Researcher: The target is a glutaredoxin from Spirochaetota, possibly a single domain of the protein, and the binder is a helical minibinder of 76 residues.

Target sequence: MNFADLPFERKIGQKSDRNIVVYALSTCGFCKKAMSFLDEEGFSYSYIHVDKIPLETKNELKKELKEKFNENVAFPFAIFDDQEHLVGFIRPDWERTLGLEKR

Starting binder: SEELEEEIEKNLKLMRKALKYLKKRAYDKEYRDAYIQLRSLLRQYKRLVRRGDTDKSVREDIMNQAQWIARRYMNQ

Folding the sequences together gives this model.
């Protein structure tokens, strides 16, 4: 499946230097926390609620994510620059990945 | 089916055990957030069971989320 055809939504912030993609469930509290964090920090990102796409598409997507990242899919499943990934929302991990460590 | 009922009972036991563990530690904000998320997952799962809903994909999503929470906060 070509991921570019999925109905991603776009959020625009002042920081667009990273390609951030968030796979989410619409009722997931961790997903809301992660995207609120991105909003607060001013990052641009794309997201999709996988519980709102056809079941066959959802299953194919989960299979491809699991294979590409060697990771059981749980949400949010976030991909950074098509290479790094994070699962769930652990604020220090997100801060480190996005270069927000204090200096 | 009998296999489905056993799966459901095993999954409920896992989530309840994890929920009890997290509740004791909910004075810490990260553990409290995890507790709230897992409690919501348990409620969703029980609703599916009561309605006779056997949608495997939804059950799998709930259990993957619950297992992720348990691994992150109970077995570190």
């Amino acid at each position: 499946m070509n991921f570019a055809d999925l109905p991603f939504e776009r959020k625009i912030g002042q920081k667009s230097d990273r390609n951030i993609v968030v796979y989410a469930l619409s009722t997931c509290g961790f997903c809301k926390k992660a995207m609120s964090f991105l909003d607060e920090e001013g990052f641009s990102y794309s997201y999709i609620h996988v519980d709102k796409i056809p079941l066959e598409t959802k299953n194919e997507l989960k299979k491809e994510l699991k294979e590409k990242f060697n990771e059981n899919v749980a949400f949010p499943f976030a991909i950074f620059d098509d290479q790094e990934h994070l699962v769930g929302f652990i604020r220090p991990d997100w801060e480190r990945t996005l270069g927000l460590e204090k200096r | 089916s009998e296999e489905l009922e056993e799966e459901i009972e095993k999954n409920l036991k896992l989530m309840r055990k994890a929920l009890k563990y997290l509740k004791k530690r909910a004075y810490d904000k990260e553990y409290r957030d995890a507790y709230i998320q897992l409690r919501s997952l348990l409620r969703q799962y029980k609703r599916l069971v009561r309605r006779g809903d056997t949608d495997k994909s939804v059950r799998e999503d709930i259990m993957n989320q619950a297992q992720w929470i348990a691994r992150r906060y109970m077995n570190q």

Where do they meet?

Modeller: The site includes the start of a target helix at Gly29 and Phe30, the lysines Lys33, Lys58 and Lys62, a loop from Val73 to Phe75, and the stretch from Val87 to Asp93. The binder faces it with its second and third helices. All structures and outcomes here are computed, not measured.

Researcher: The first round puts S57N and R72K in the binder's third helix. What happens?

Modeller: The pair underperforms the start in silico and is dropped. Ser57 hydrogen-bonds to the target's Lys58, whereas Asn57 just rests against its Leu55. Lys72 meets target Ile90 as the arginine does, so the lost bond is a plausible but unisolated cause.

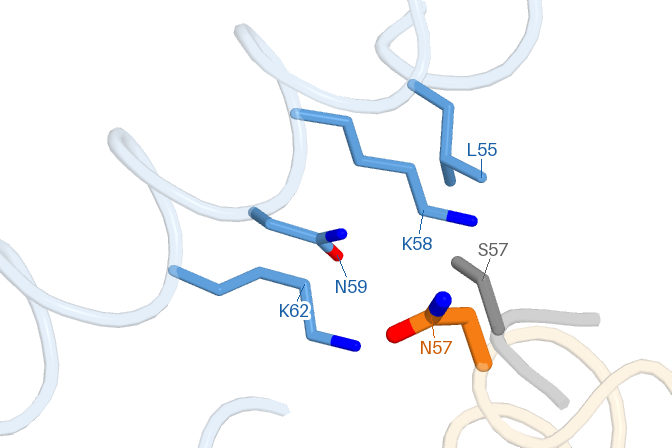
S57N beside target Leu55, Lys58 and Lys62, with the old side chain gray, the new one orange and the target's residues blue. Here and below, any dashes link polar atoms that lie close in one sampled model; the text counts only contacts that most of the models share.

Researcher: What about E2K in the first helix and Q37E in the second?

Modeller: This is expected to be a much stronger binder, and it becomes the working design. Position 2 makes no lasting target contact. Glu37 keeps the glutamine's hydrogen bond to the backbone of target Gly29 and still touches Phe30. A negative charge may suit the exposed backbone amides at the start of that helix, though the two substitutions come together.

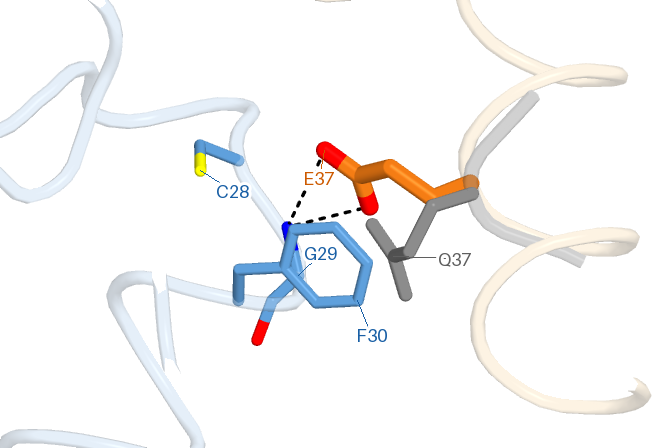
Q37E with target Cys28, Gly29 and Phe30.

Researcher: And K56A with Q65N, both in the third helix?

Modeller: They outperform the working design in silico, and both are kept. Position 56 stays clear of the target. Asn65 preserves the glutamine's contacts with target Ala74 and Phe75, including the backbone bond to Phe75. Binder Glu37 gains a bond to the Phe30 backbone, and Asp61 reaches target Leu25. The shorter side chain may permit closer seating, but Ala56 could also contribute.

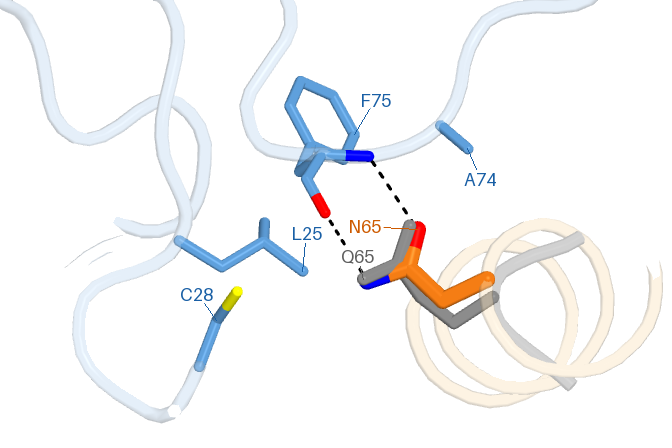
Q65N with target Leu25, Ala74 and Phe75.

Researcher: How does S57W do alone?

Modeller: A weaker binder is predicted, so serine stays. Tryptophan trades the hydrogen bond to target Lys58 for contact with Leu55, and binder Asn64 loses its bond to the backbone of target Val73. The added bulk apparently doesn't repay those polar contacts.

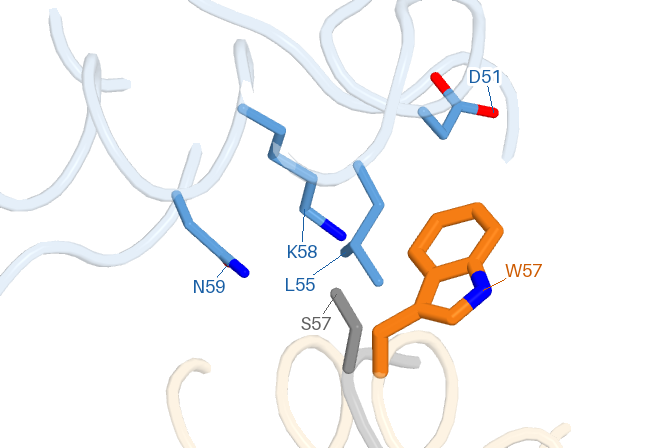
S57W near target Leu55 and Lys58.

Researcher: Next are E37R and Q44D, in the second helix.

Modeller: They underperform badly in silico and are discarded. Arg37 still touches target Phe30 but loses the glutamate's backbone bonds, and Asp44 gives up a faint contact with target Thr27. The pose shifts, breaking binder Asp33's salt bridge to target Lys33. A positive charge probably sits poorly at that helix start.

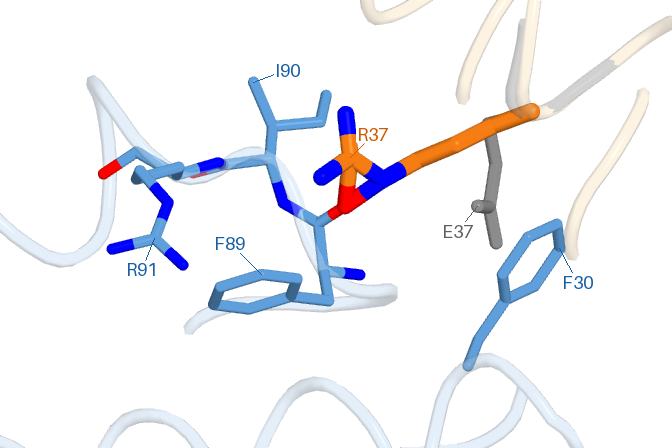
E37R near target Phe30 and Ile90, with the old binder laid onto the new pose.

Researcher: What do E30K in the second helix and Y73W in the third bring?

Modeller: Essentially no change in silico, and neither is kept. Both original residues only graze target Ile90. Lys30 loses that contact, while Trp73 lies against the target's Phe30 and Ile90. The effects could be small or could cancel.

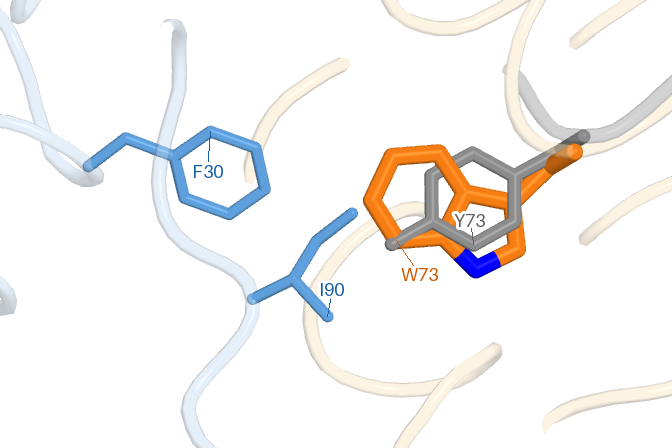
Y73W with target Phe30 and Ile90.

Researcher: And Y73F by itself?

Modeller: It is expected to be a stronger binder and joins the working design. Phe73 settles against target Ile90, and binder Glu30 now meets Ile90 and Pro92, although binder Trp68 leaves target Phe30. Removing the hydroxyl may let the ring fit this nonpolar surface better.

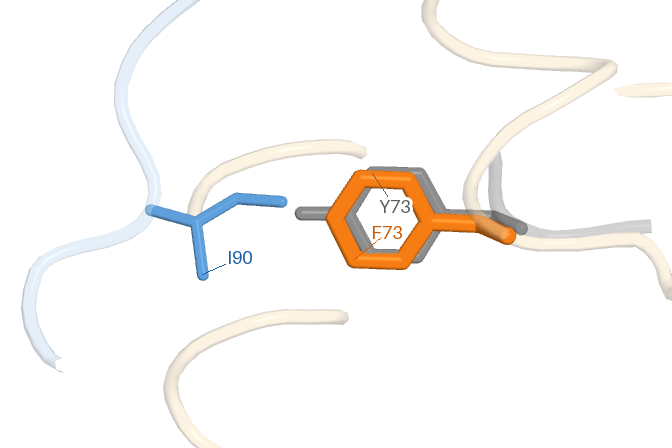
Y73F beside target Ile90.

Researcher: What about S57N with D33V in the second helix?

Modeller: The pair holds level in silico and isn't adopted. Val33 replaces the salt bridge to target Lys33 with nonpolar contact. This time Asn57 keeps the hydrogen bond to target Lys58 while also touching Leu55, which suggests the bond matters more than serine itself.

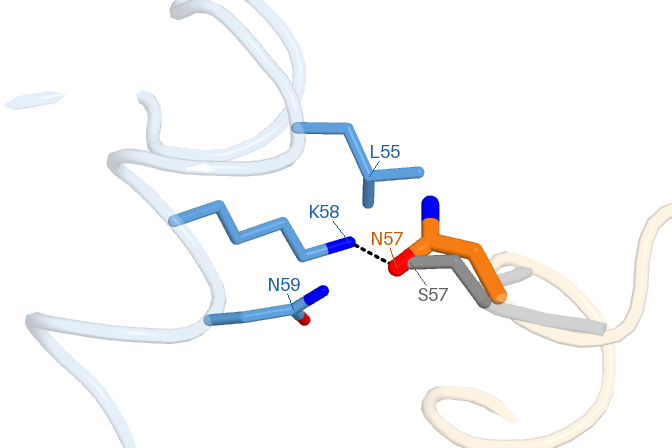
S57N with target Leu55, Lys58 and Asn59.

Researcher: How do E37D and R72Q fare?

Modeller: The prediction is a much weaker binder, so both go. Asp37 keeps the charge but loses the backbone bonds to target Gly29 and Phe30, presumably for lack of reach. Gln72 still touches target Ile90 but lacks the salt bridge that Arg72 makes with Asp93 in the working design. Either loss could matter.

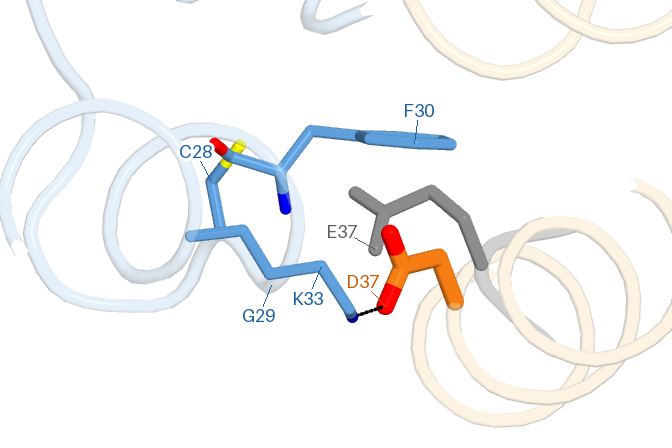
E37D with target Gly29, Phe30 and Lys33.

Researcher: Then K2R with D33E?

Modeller: Predicted binding is about the same, and the working design stands. Position 2 remains away from the target, and Glu33 pairs with target Lys33 just as aspartate does. The flexible lysine seems to accept either length.

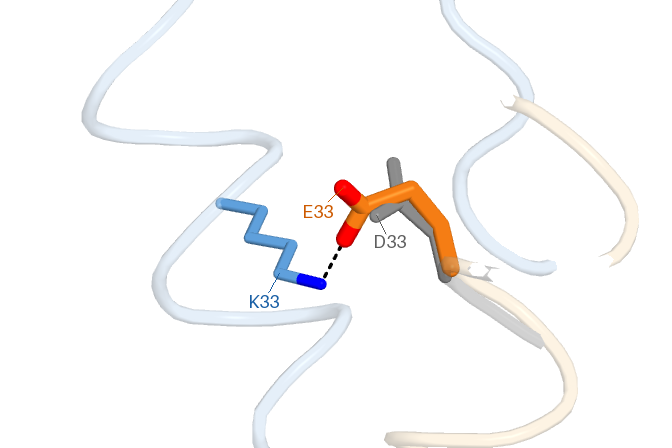
D33E facing target Lys33.

Researcher: What does D61E do in the third helix?

Modeller: It underperforms in silico, so aspartate stays. Glu61 keeps the salt bridges to target Lys58 and Lys62 but loses contact with Leu25. Nearby, binder Ser57 loses its bond to Lys58, and binder Glu60 its bridge to Lys62. The extra methylene seems to disturb the network around these lysines.

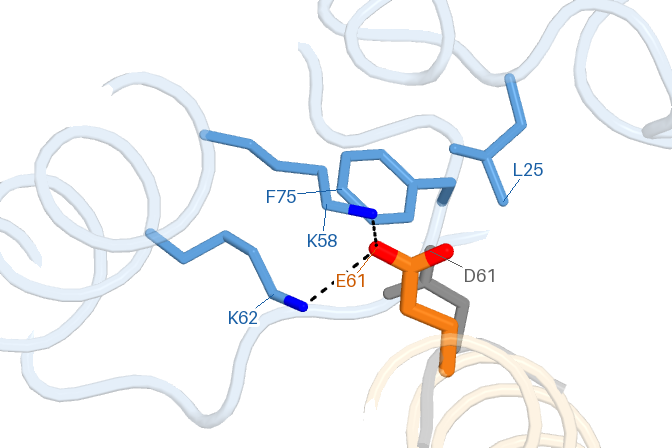
D61E among target Leu25, Lys58, Lys62 and Phe75.

Researcher: And E37A with S57R?

Modeller: They underperform by a wide margin in silico and are dropped. No reliable placement of the binder emerges, so new contacts can't be read. Alanine can't make Glu37's bonds to the target backbone, and arginine would bring positive charge near target Lys58; either might be responsible.

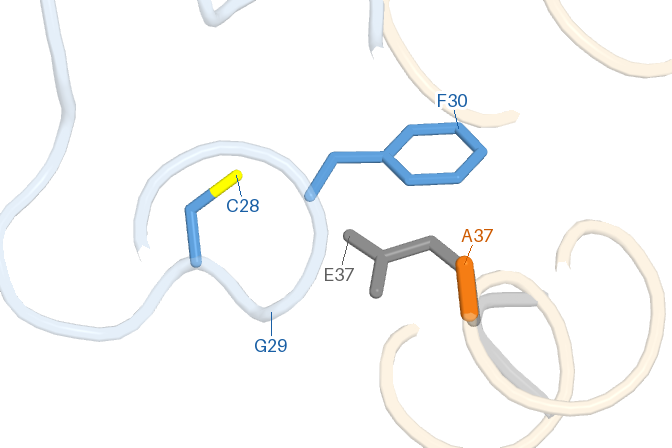
E37A with target Cys28, Gly29 and Phe30.

Researcher: What about D61H and W68K, both in the third helix?

Modeller: Again a much weaker binder is expected, with an uncertain pose, and neither is retained. Histidine removes the negative charge between target Lys58 and Lys62. Lysine replaces a broad ring that covers target Ala74, Val87, Gly88 and Ile90. Both changes look costly, but their shares are unknown.

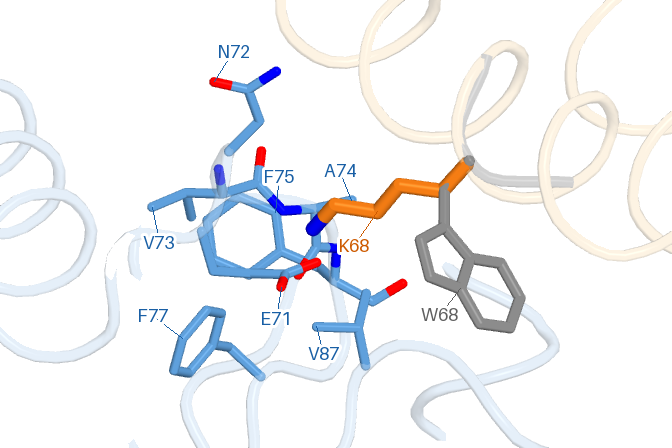
W68K near target Ala74, Phe75 and Val87, with the variant laid onto the earlier design's pose.

Researcher: How does N65D compare?

Modeller: It ties in silico, and asparagine is kept. Aspartate makes the same contact and backbone hydrogen bond with target Phe75. Shape and an oxygen able to accept that bond appear to count for more than charge here.

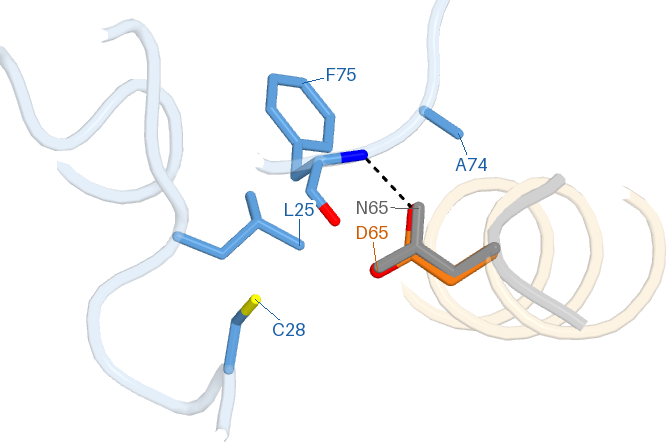
N65D with target Leu25, Ala74 and Phe75.

Researcher: And E30Q?

Modeller: It makes no clear difference in silico and isn't carried forward. Gln30 stays against target Pro92 but leaves Ile90. Neither that contact nor the binder's charge here seems essential.

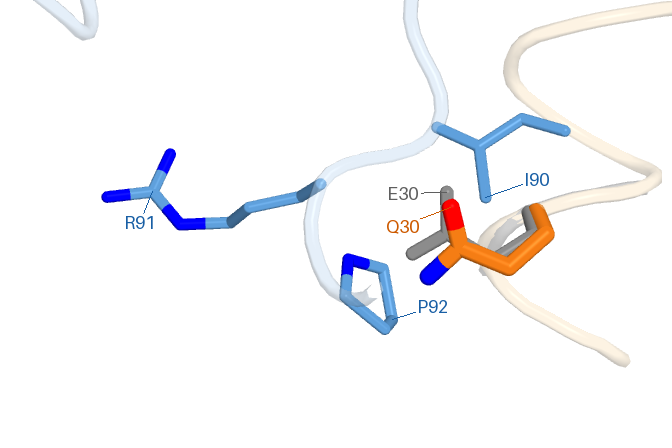
E30Q near target Ile90, Arg91 and Pro92.

Researcher: What comes of A34G, in the second helix, with D61E?

Modeller: This is expected to be a weaker binder and is set aside. Position 34 only brushes target Phe30 either way. Glu61 again keeps its salt bridges but leaves target Leu25, and binder Glu60 loses Lys62. Glycine can loosen a helix, but D61E alone already underperforms.

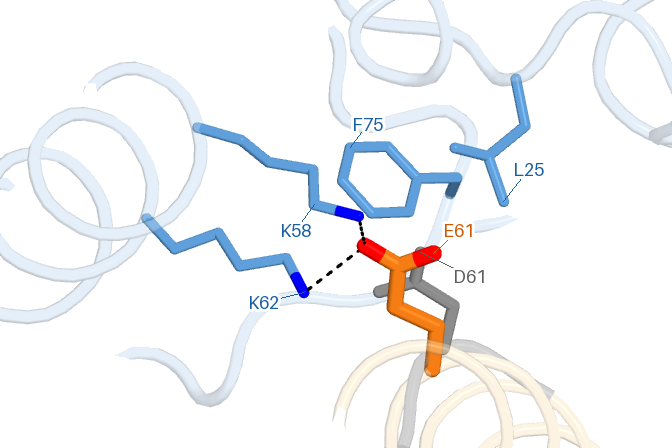
D61E with target Leu25, Lys58 and Lys62.

Researcher: Suppose two acids become amides, D33N and E37Q?

Modeller: The variant underperforms in silico, so the acids stay. Asn33 touches target Lys33 without a salt bridge. Gln37 keeps the backbone bond to target Phe30 but loses the one to Gly29. Since an uncharged valine at 33 is tolerated alongside S57N, position 37 is the likelier cause.

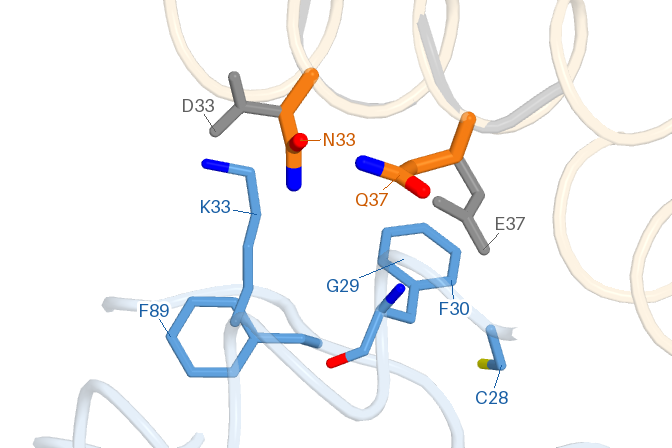
E37Q and D33N with target Gly29, Phe30 and Lys33.

Researcher: What happens with D61Y and R72N?

Modeller: Predicted binding is far weaker, and both are rejected. Tyr61 spreads over target Leu25, Val50, Lys58 and Phe75 but forfeits the salt bridges to the lysines. Binder Asn72 loses both Ile90 and Asp93 on the target. The new nonpolar contact seems unable to cover these combined losses.

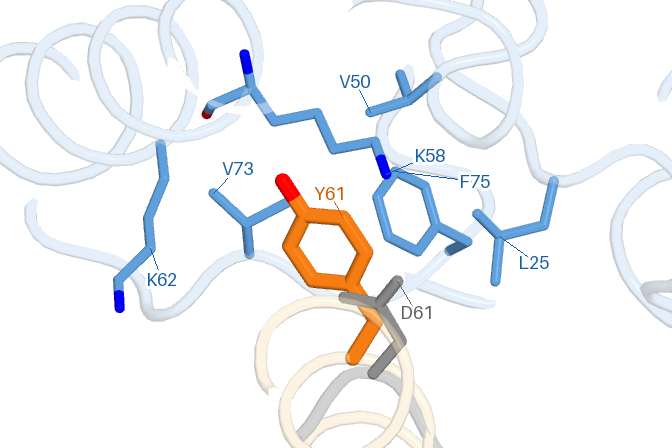
D61Y among target Leu25, Val50, Lys58 and Phe75.

Researcher: And E37M with N64Y in the third helix?

Modeller: They underperform heavily in silico, leaving the working design unchanged. Met37 lies against target Gly29 and Phe30 without bonding to their backbone. Tyr64 swaps the bond to the backbone of target Val73 for contact with target Asn72, and binder Asp33 loses its salt bridge. Replacing hydrogen bonds with bulk is the likely problem.

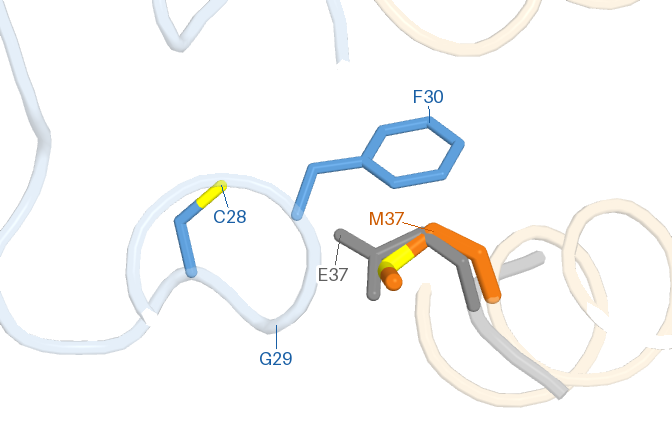
E37M with target Cys28, Gly29 and Phe30.

Researcher: Which design is best overall?

Modeller: The one carrying E2K, Q37E, K56A, Q65N and Y73F. It far outperforms the start in silico, with a confidently predicted interface.

Final binder: SKELEEEIEKNLKLMRKALKYLKKRAYDKEYRDAYIELRSLLRQYKRLVRRGDTDASVREDIMNNAQWIARRFMNQ

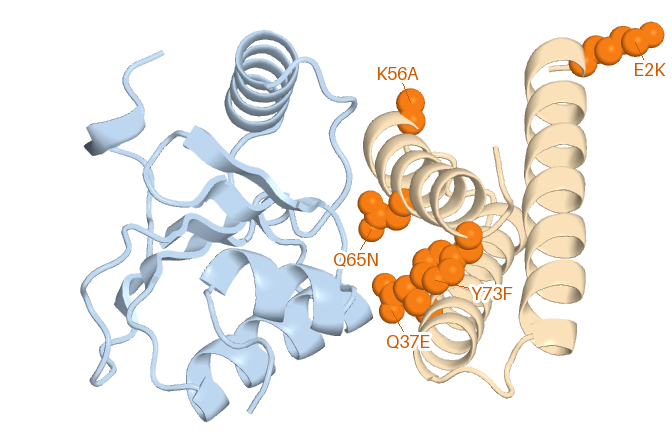
The final complex, with the target pale blue, the binder pale orange and side chains that differ from the start as orange spheres.

Researcher: So what does this target want from a binder?

Modeller: The predictions favor glutamate at binder position 37, reaching the backbone of target Gly29 and Phe30, and aspartate at 61, between target Lys58 and Lys62. Around these they favor compact polar side chains: Ser57 bonding to target Lys58, Asn64 to the Val73 backbone, and asparagine or aspartate at 65 to the Phe75 backbone.

The nonpolar side of the site is covered by binder Trp68, Ile69 against target Phe30, and Phe73 against Ile90, while binder Arg72 adds a salt bridge to Asp93. The case for Trp68, Arg72 and Asn64 rests on paired substitutions, and Ile69 is never varied. Binder positions 30 and 33 look more forgiving.

The predictions argue against lengthening the acid at 61 and, from paired changes, against shortening, neutralizing or reversing the one at 37. They also disfavor bulky side chains that gain surface contact at the expense of a hydrogen bond or salt bridge.